# Building a minibinder for a GreA/GreB C-terminal domain, swap by swap

The target is a transcription elongation factor GreA/GreB C-terminal domain-containing protein from Pseudomonadota.

Target sequence: MARASRDLRYWTQRRATAQLVEPPKAPKKVAFATRVTIKRDDGRAQTFSIVGEDEADLEKGLIAYTVPIARALLGLEVGDEAEMPGGDGEVIAIEAL

Starting design, a minibinder and the first baseline: MNAREAFRDFERVIKESAKTVDEAEYFMDLYGSQVEYLHEVTKSLKEKREAEEMYEKMVEVAERRVRELLQ

Every structure and every binding outcome below was predicted on a computer; none was measured.

## Round 1: Tyr31 and Glu40

Problem: Two swaps fall on the binder's second helix, Y31E and E40Q. Tyr31 packs against the target's Leu58, and Glu40 forms a salt bridge with the target's Arg71. Can a charge replace the ring at 31, and a neutral amide replace the charge at 40?

Solution: The double swap is predicted to bind worse than the baseline, which stays as it was. The model gives no trustworthy placement for either new side chain. A likely reason is that glutamate is a poor match for nonpolar Leu58, while glutamine has no charge to pair with Arg71.

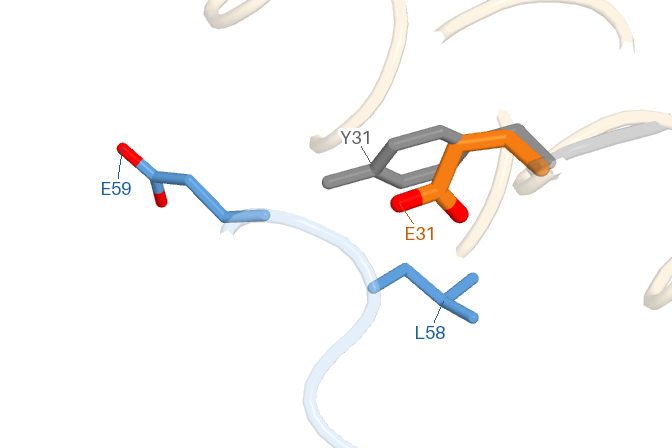
Close-up of Y31E laid onto the earlier design's pose, with the old side chain in gray, the new one in orange and target residues Leu58 and Glu59 in blue. Each close-up shows one of several predicted models, with close polar atoms joined by dashes; a bond that most other predictions lack is treated as absent in the text.

## Round 2: Asp22 and Phe27

Problem: D22E and F27L also sit on helix 2. Asp22 forms a salt bridge with the target's Arg44 and packs on it, though it also lies near the like-charged Asp42. Phe27 packs on the target's Glu59. Does a longer acid work at 22, and a smaller, ringless side chain at 27?

Solution: Predicted binding is much weaker, so the baseline is kept. Neither new contact can be read with confidence. D22E preserves the negative charge, whereas F27L gives up an aromatic ring, which may cost packing surface. The pair was tested together, so the blame can't be assigned.

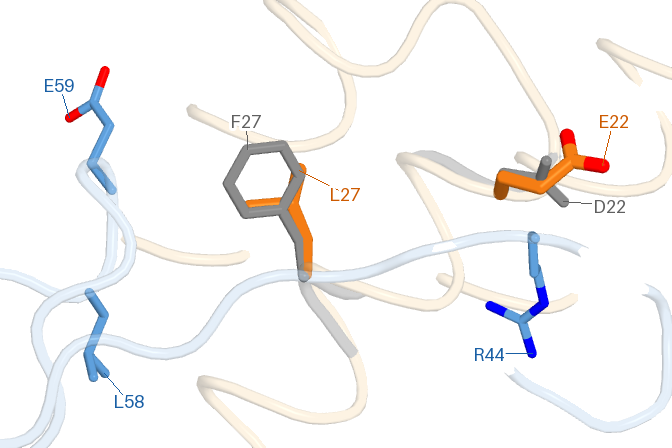
Close-up of D22E and F27L laid onto the earlier design's pose, near target residues Arg44, Leu58 and Glu59.

## Round 3: Asp22 and Gln34

Problem: D22E returns, this time beside Q34P. Asp22 still holds the target's Arg44, and Gln34, further along helix 2, packs on the target's Leu58. What happens when proline enters the middle of this helix?

Solution: The variant is inferior by the score, and the baseline doesn't change. No reliable pose shows what Glu22 or Pro34 would touch. Proline tends to disrupt helices, so Q34P may disturb the very segment that carries most of the contacts, but D22E could contribute too.

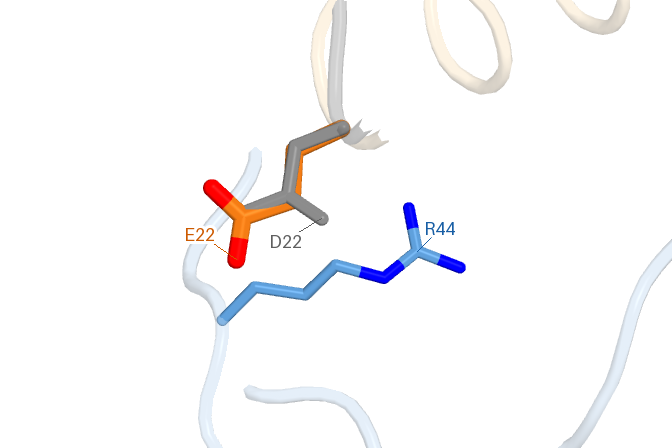
Close-up of D22E laid onto the earlier design's pose, near target residue Arg44.

## Round 4: Asp22 and Tyr31

Problem: D22F and Y31F put phenylalanine at two helix 2 positions. Asp22 pairs with the target's Arg44, and Tyr31 packs on its Leu58. Is aromatic surface enough at both places?

Solution: The pair is expected to reduce affinity by a large margin, and the baseline stands. The contacts of the new rings are not resolved. Y31F is the gentler change, since it loses only a hydroxyl. D22F removes the negative charge facing Arg44, which probably matters, though the round doesn't isolate it.

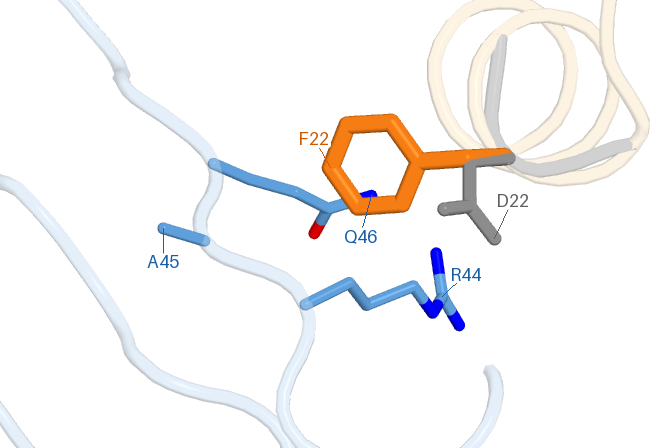
Close-up of D22F laid onto the earlier design's pose, near target residues Arg44, Ala45 and Gln46.

## Round 5: Glu25 and Asp29

Problem: E25K and D29T alter two acids on helix 2. Glu25 forms a salt bridge with the target's Arg44, and Asp29 forms one with its Arg40. Both arginines lie on strands. Can the binder do without both negative charges at once?

Solution: The swaps are predicted to weaken binding severely, so neither is carried forward. The model offers no dependable contacts for Lys25 or Thr29. Together they strip two negative charges from a surface facing two arginines, a plausible cause of the loss. How much each contributes is unknown.

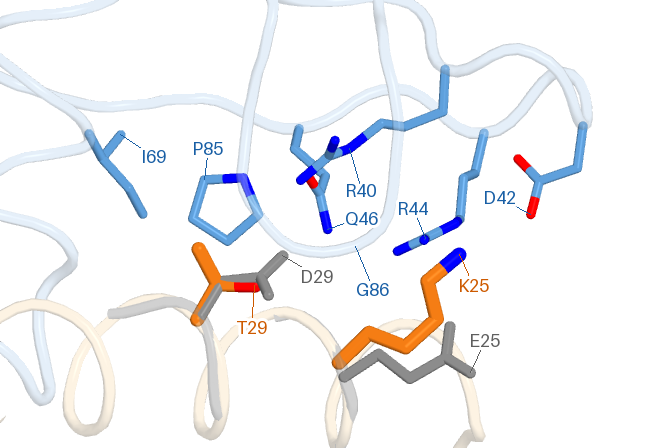
Close-up of D29T and E25K laid onto the earlier design's pose, near target residues Arg40, Asp42, Arg44, Gln46, Ile69, Pro85 and Gly86.

## Round 6: Arg12 and Tyr26

Problem: R12E reverses a charge on helix 1, where Arg12 forms a salt bridge with the target's Glu59. Y26L changes helix 2, where Tyr26 packs on the target's Gln46 and Phe48 while its side chain hydrogen-bonds to the backbone of Thr47. Can either position tolerate such a change of character?

Solution: By the score this variant is far inferior, and the baseline remains. No new contact is placed with confidence. Glu12 would bring a negative charge toward Glu59, and Leu26 cannot make the tyrosine's side-chain hydrogen bond. Either loss, or both, could explain the result.

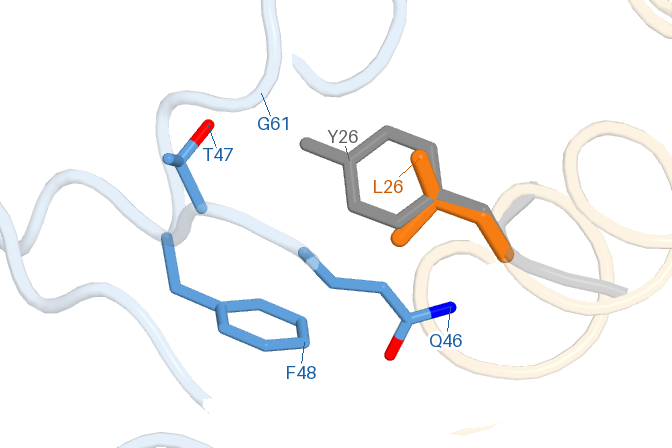
Close-up of Y26L laid onto the earlier design's pose, near target residues Gln46, Thr47, Phe48 and Gly61.

## Round 7: Leu30 and Lys46

Problem: L30I reshapes a nonpolar side chain on helix 2 that packs on the target's Phe48. K46E reverses a charge on helix 3, at a position with no steady target contact. Does a branched side chain fit better at 30, and does a charge away from the interface matter?

Solution: The pair is predicted to bind far better, so both swaps enter the baseline. Ile30 now packs on the target's Phe48, Leu58 and Ile63, a nonpolar cluster that suits a nonpolar side chain. Glu46 still touches nothing steadily, and Glu25 now lies near the like-charged Asp42. The broader packing may help, but K46E can't be ruled out as the source of the gain.

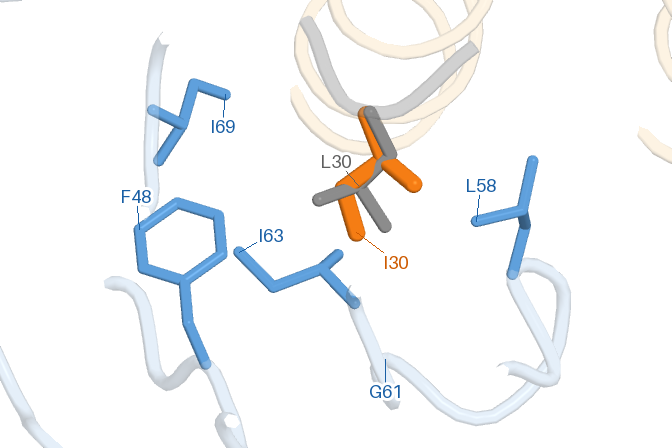
Close-up of L30I, near target residues Phe48, Leu58, Gly61, Ile63 and Ile69.

## Round 8: Arg12 and Glu25

Problem: R12E is tried again, now with E25D. Arg12 bridges to the target's Glu59. Glu25 bridges to Arg44 but sits near Asp42. Would a shorter acid at 25 keep the useful pairing?

Solution: Predicted binding is far weaker, and the baseline holds. Here the model shows both new residues without a steady target contact. Asp25 has the right charge for Arg44 but is shorter, which may leave it out of reach, while Glu12 has the wrong charge for Glu59.

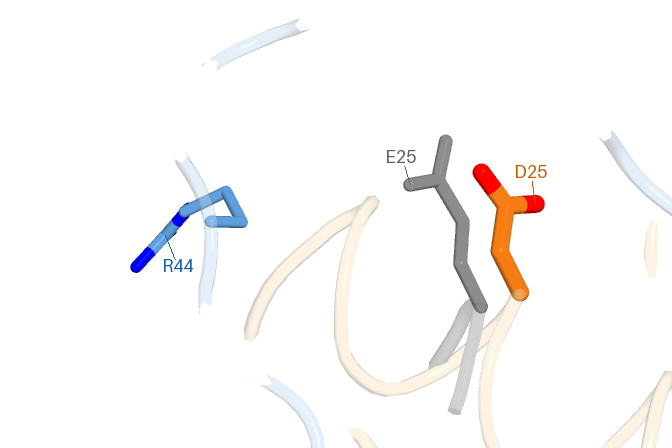
Close-up of E25D, near target residue Arg44.

## Round 9: Arg12 and Val13

Problem: R12N and V13R change neighbors on helix 1. Arg12 forms a salt bridge with the target's Glu59, and Val13 packs on that same residue. Can the positive charge simply move one position along?

Solution: It is expected to reduce affinity greatly, leaving the baseline untouched. The new side chains have no confident placement, so the contacts don't settle why. One inference is that a charge at 13 doesn't make up for losing both the one at 12 and the compact valine.

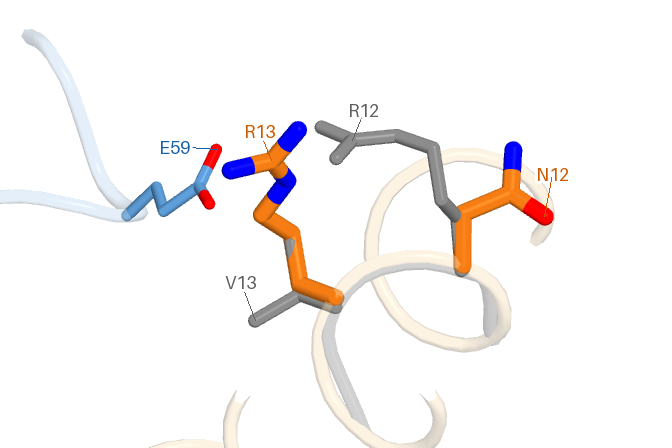
Close-up of V13R and R12N laid onto the earlier design's pose, near target residue Glu59.

## Round 10: Arg12 and Glu36

Problem: R12Y swaps the charge that pairs with the target's Glu59 for an aromatic ring. E36V, on helix 2, replaces an acid that makes only slight contact with the target's Pro68 and Pro85. Can nonpolar character serve at these two spots?

Solution: The variant is predicted to bind much worse and is dropped. Its contacts are too uncertain to interpret. Since Glu36 contributes little contact, the lost pairing between Arg12 and Glu59 is the more obvious suspect, but that remains a guess.

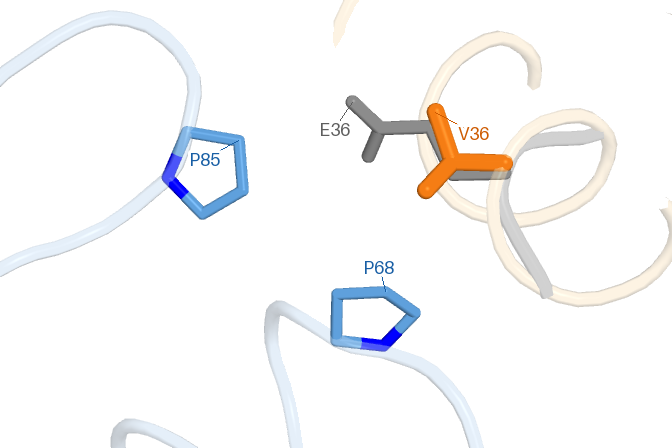
Close-up of E36V laid onto the earlier design's pose, near target residues Pro68 and Pro85.

## Round 11: Glu25 and Tyr26

Problem: E25T removes the charge that bridges to the target's Arg44 and lies near Asp42. Y26F removes only the hydroxyl of a tyrosine that packs on Gln46 and Phe48 and hydrogen-bonds to the backbone of Thr47. How much do these polar features matter?

Solution: The pair is inferior by the score, so the baseline stays. Thr25 still hydrogen-bonds to Arg44. Phe26 still packs on Gln46 and Phe48, and adds Gly61, but the bond to Thr47 is gone. Packing survives while a salt bridge and a hydrogen bond disappear, which suggests those polar links count.

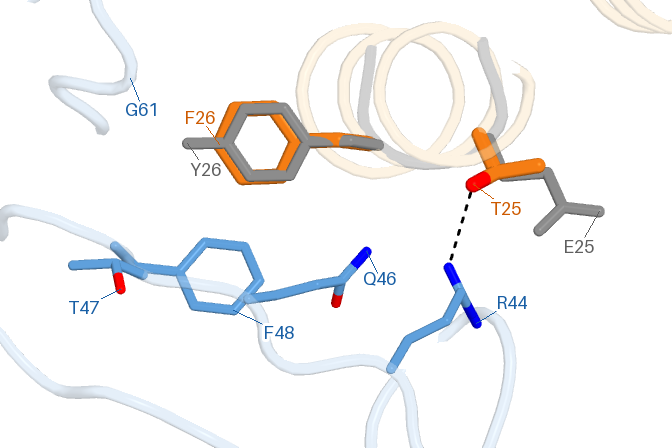
Close-up of Y26F and E25T, near target residues Arg44, Gln46, Thr47, Phe48 and Gly61.

## Round 12: Tyr26 and Tyr31

Problem: Y26H and Y31I replace two helix 2 tyrosines. Tyr26 packs on the target's Gln46 and Phe48 and bonds to the Thr47 backbone; Tyr31 packs on Leu58. Will a smaller polar ring do at 26, and a nonpolar side chain without a ring at 31?

Solution: Together they are predicted to weaken binding by a wide margin, and the baseline is retained. The model can't place either replacement reliably. Both are smaller than tyrosine, so reduced contact surface is a reasonable inference.

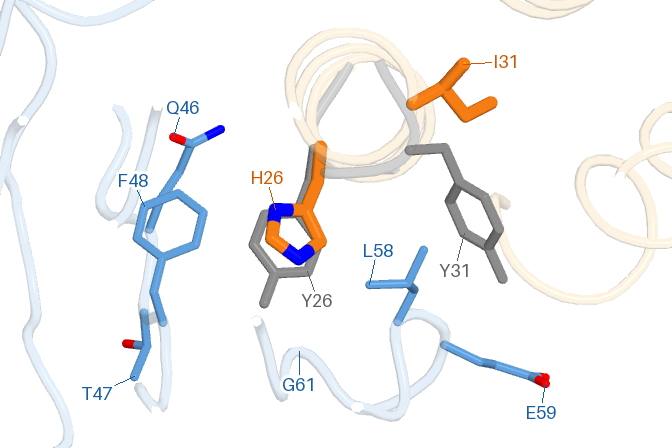
Close-up of Y26H and Y31I laid onto the earlier design's pose, near target residues Gln46, Thr47, Phe48, Leu58, Glu59 and Gly61.

## Round 13: Ser17 and Glu25

Problem: S17R puts a long, positive side chain on helix 1, where Ser17 only grazes the target's Glu59. E25K returns, without a change at Asp29. Glu25 bridges to Arg44 but lies near Asp42. Does this exchange of charges suit the surface?

Solution: The design is superior by the score, and both swaps join the baseline. Arg17 gains a salt bridge with Glu59, a natural match of charges and a likely benefit. Lys25 packs on Arg44 despite their like charges, so its own contribution is unclear.

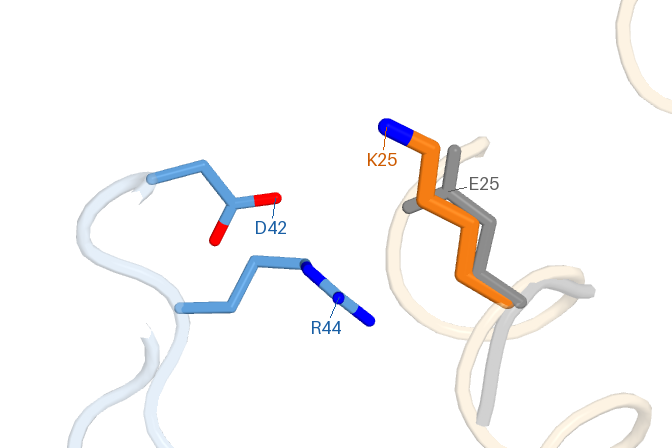
Close-up of E25K, near target residues Asp42 and Arg44.

## Round 14: Ser33 and Tyr37

Problem: S33R and Y37L fall near the end of helix 2. Ser33 packs on the target's Val67 and Ile69, and its side chain hydrogen-bonds to the Ile69 backbone. Tyr37 hydrogen-bonds to Glu53 and packs on Thr66 and Val67. Is there room for arginine, and is the tyrosine's polar group needed?

Solution: Predicted binding is far weaker, and the baseline carries on. No pose is firm enough to show new contacts. Arginine is much larger than serine and may not fit beside Val67 and Ile69, while leucine can't make the bond to Glu53.

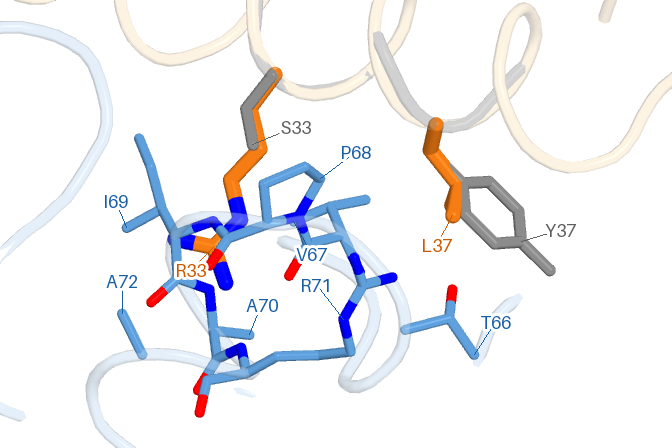
Close-up of S33R and Y37L laid onto the earlier design's pose, near target residues Thr66, Val67, Pro68, Ile69, Ala70, Arg71 and Ala72.

## Round 15: Lys25 and Tyr37

Problem: K25T trims the lysine that packs on the target's Arg44. Y37S trims the tyrosine that bonds to Glu53 and packs on Thr66 and Val67. Can small polar side chains hold these places?

Solution: The change is expected to reduce affinity sharply, so the baseline is unchanged. Thr25 hydrogen-bonds to Arg44, but Ser37 keeps only the packing on Val67. The lost contacts at 37 are a likely cause, though K25T isn't cleared.

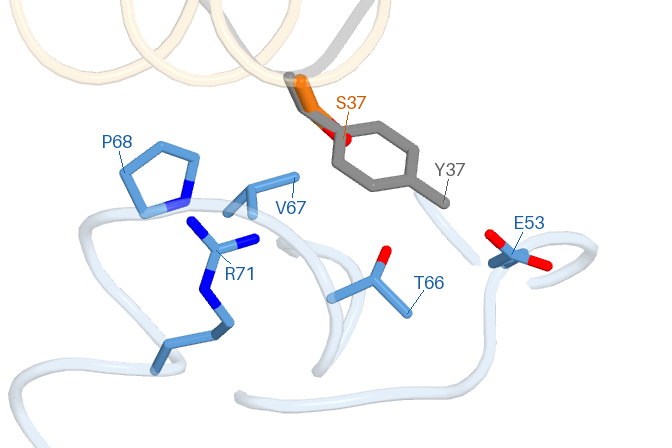
Close-up of Y37S, near target residues Glu53, Thr66, Val67, Pro68 and Arg71.

## Round 16: Val13 and Phe27

Problem: V13Q, on helix 1, and F27V, on helix 2, alter two nonpolar residues that pack on the target's Glu59. Can one become polar and the other shrink?

Solution: This version is far inferior by the score and goes no further. The replacements have no clear pose. Valine offers much less surface than phenylalanine, and glutamine is more polar than valine, so weaker packing around Glu59 is plausible.

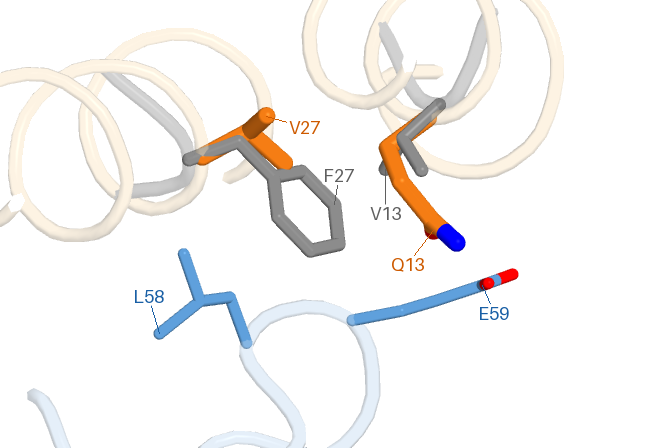
Close-up of V13Q and F27V laid onto the earlier design's pose, near target residues Leu58 and Glu59.

## Round 17: Val13 and Tyr37

Problem: V13K offers a positive charge to the target's Glu59, where Val13 now packs. Y37N replaces the tyrosine that bonds to Glu53 and packs on Thr66 and Val67. Does opposite charge help at 13, and is a small amide enough at 37?

Solution: The pair is predicted to bind far worse, and the baseline survives. The model commits to no contacts for either. Asparagine lacks the tyrosine's ring and size, which may explain part of the loss; the role of V13K stays open.

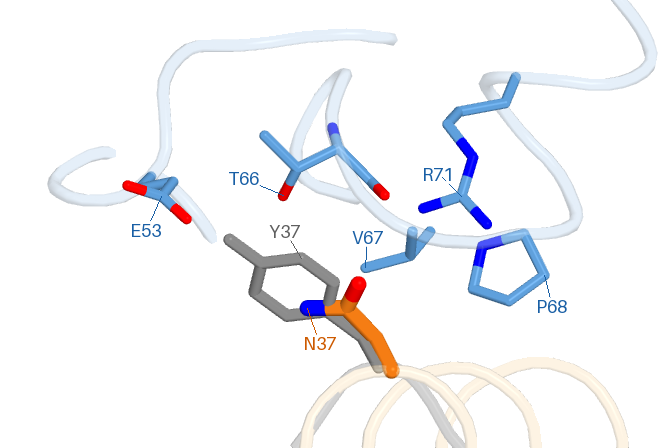
Close-up of Y37N laid onto the earlier design's pose, near target residues Glu53, Thr66, Val67, Pro68 and Arg71.

## Round 18: Ile30 and Glu36

Problem: I30L restores the starting leucine at a position where isoleucine packs on the target's Phe48, Leu58 and Ile63. E36S shortens an acid that packs on Pro85. Does either reversal of shape or loss of charge cost anything?

Solution: The pair is predicted to strengthen binding, and both swaps are carried forward. Yet Leu30 packs only on Ile63, Ser36 merely brushes Pro68, and Tyr26 loses its packing on Phe48. The contacts don't explain this gain.

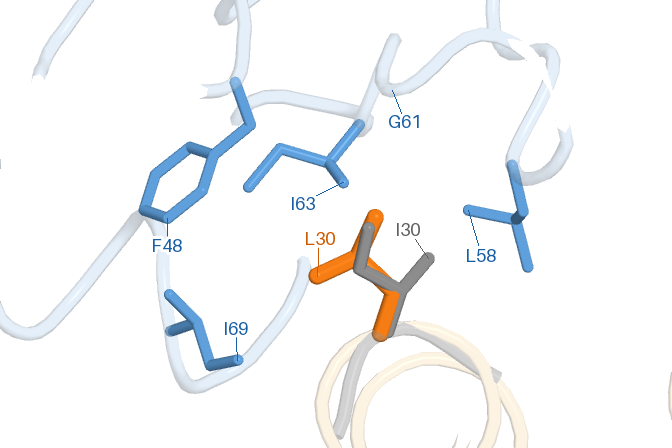
Close-up of I30L, near target residues Phe48, Leu58, Gly61, Ile63 and Ile69.

## The final design

The round 18 design is the overall best, far superior to the starting design by the score. It differs from the start by S17R, E25K, E36S and K46E.

Final design: MNAREAFRDFERVIKERAKTVDEAKYFMDLYGSQVSYLHEVTKSLEEKREAEEMYEKMVEVAERRVRELLQ

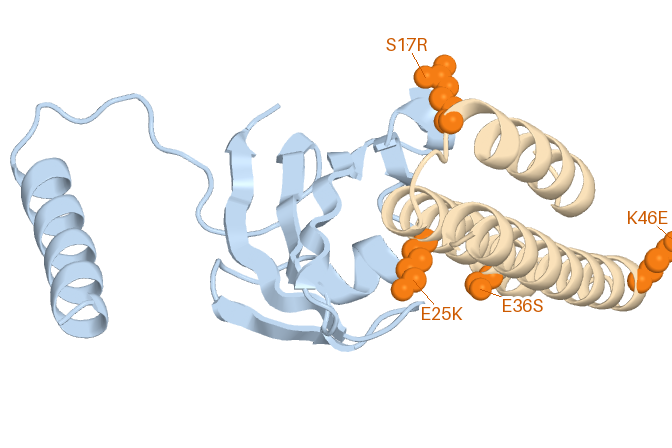
The whole final complex, with the target in pale blue, the binder in pale orange and the side chains that differ from the start as orange spheres.

## What this target wants from a binder

The predictions favor a helix 2 that carries most of the interface, supported by helix 1. Because swaps were tested in pairs, these lessons describe patterns, not proven single effects.

Around the target's Glu59, they favor arginine at 12 and 17, with compact, nonpolar Val13 and broad Phe27 packing alongside. Every replacement tried at 12, 13 or 27 came in a losing pair, including positive charges at 13.

Facing Arg40 and Arg44, Asp22 and Asp29 look worth keeping. Position 25 is less settled: lysine lost alongside D29T but won alongside S17R, and in the final model it pairs with Asp42.

Tyrosines suit 26, 31 and 37, where ring and hydroxyl were never bettered. A nonpolar side chain suits 30, and both leucine and isoleucine appear in winning pairs. Small Ser33 fits beside Val67 and Ile69, and Glu40 matches Arg71.

What to avoid, then, is acid facing Glu59, loss of the acids facing the arginines, shrunken tyrosines, bulk at 33 and proline within helix 2.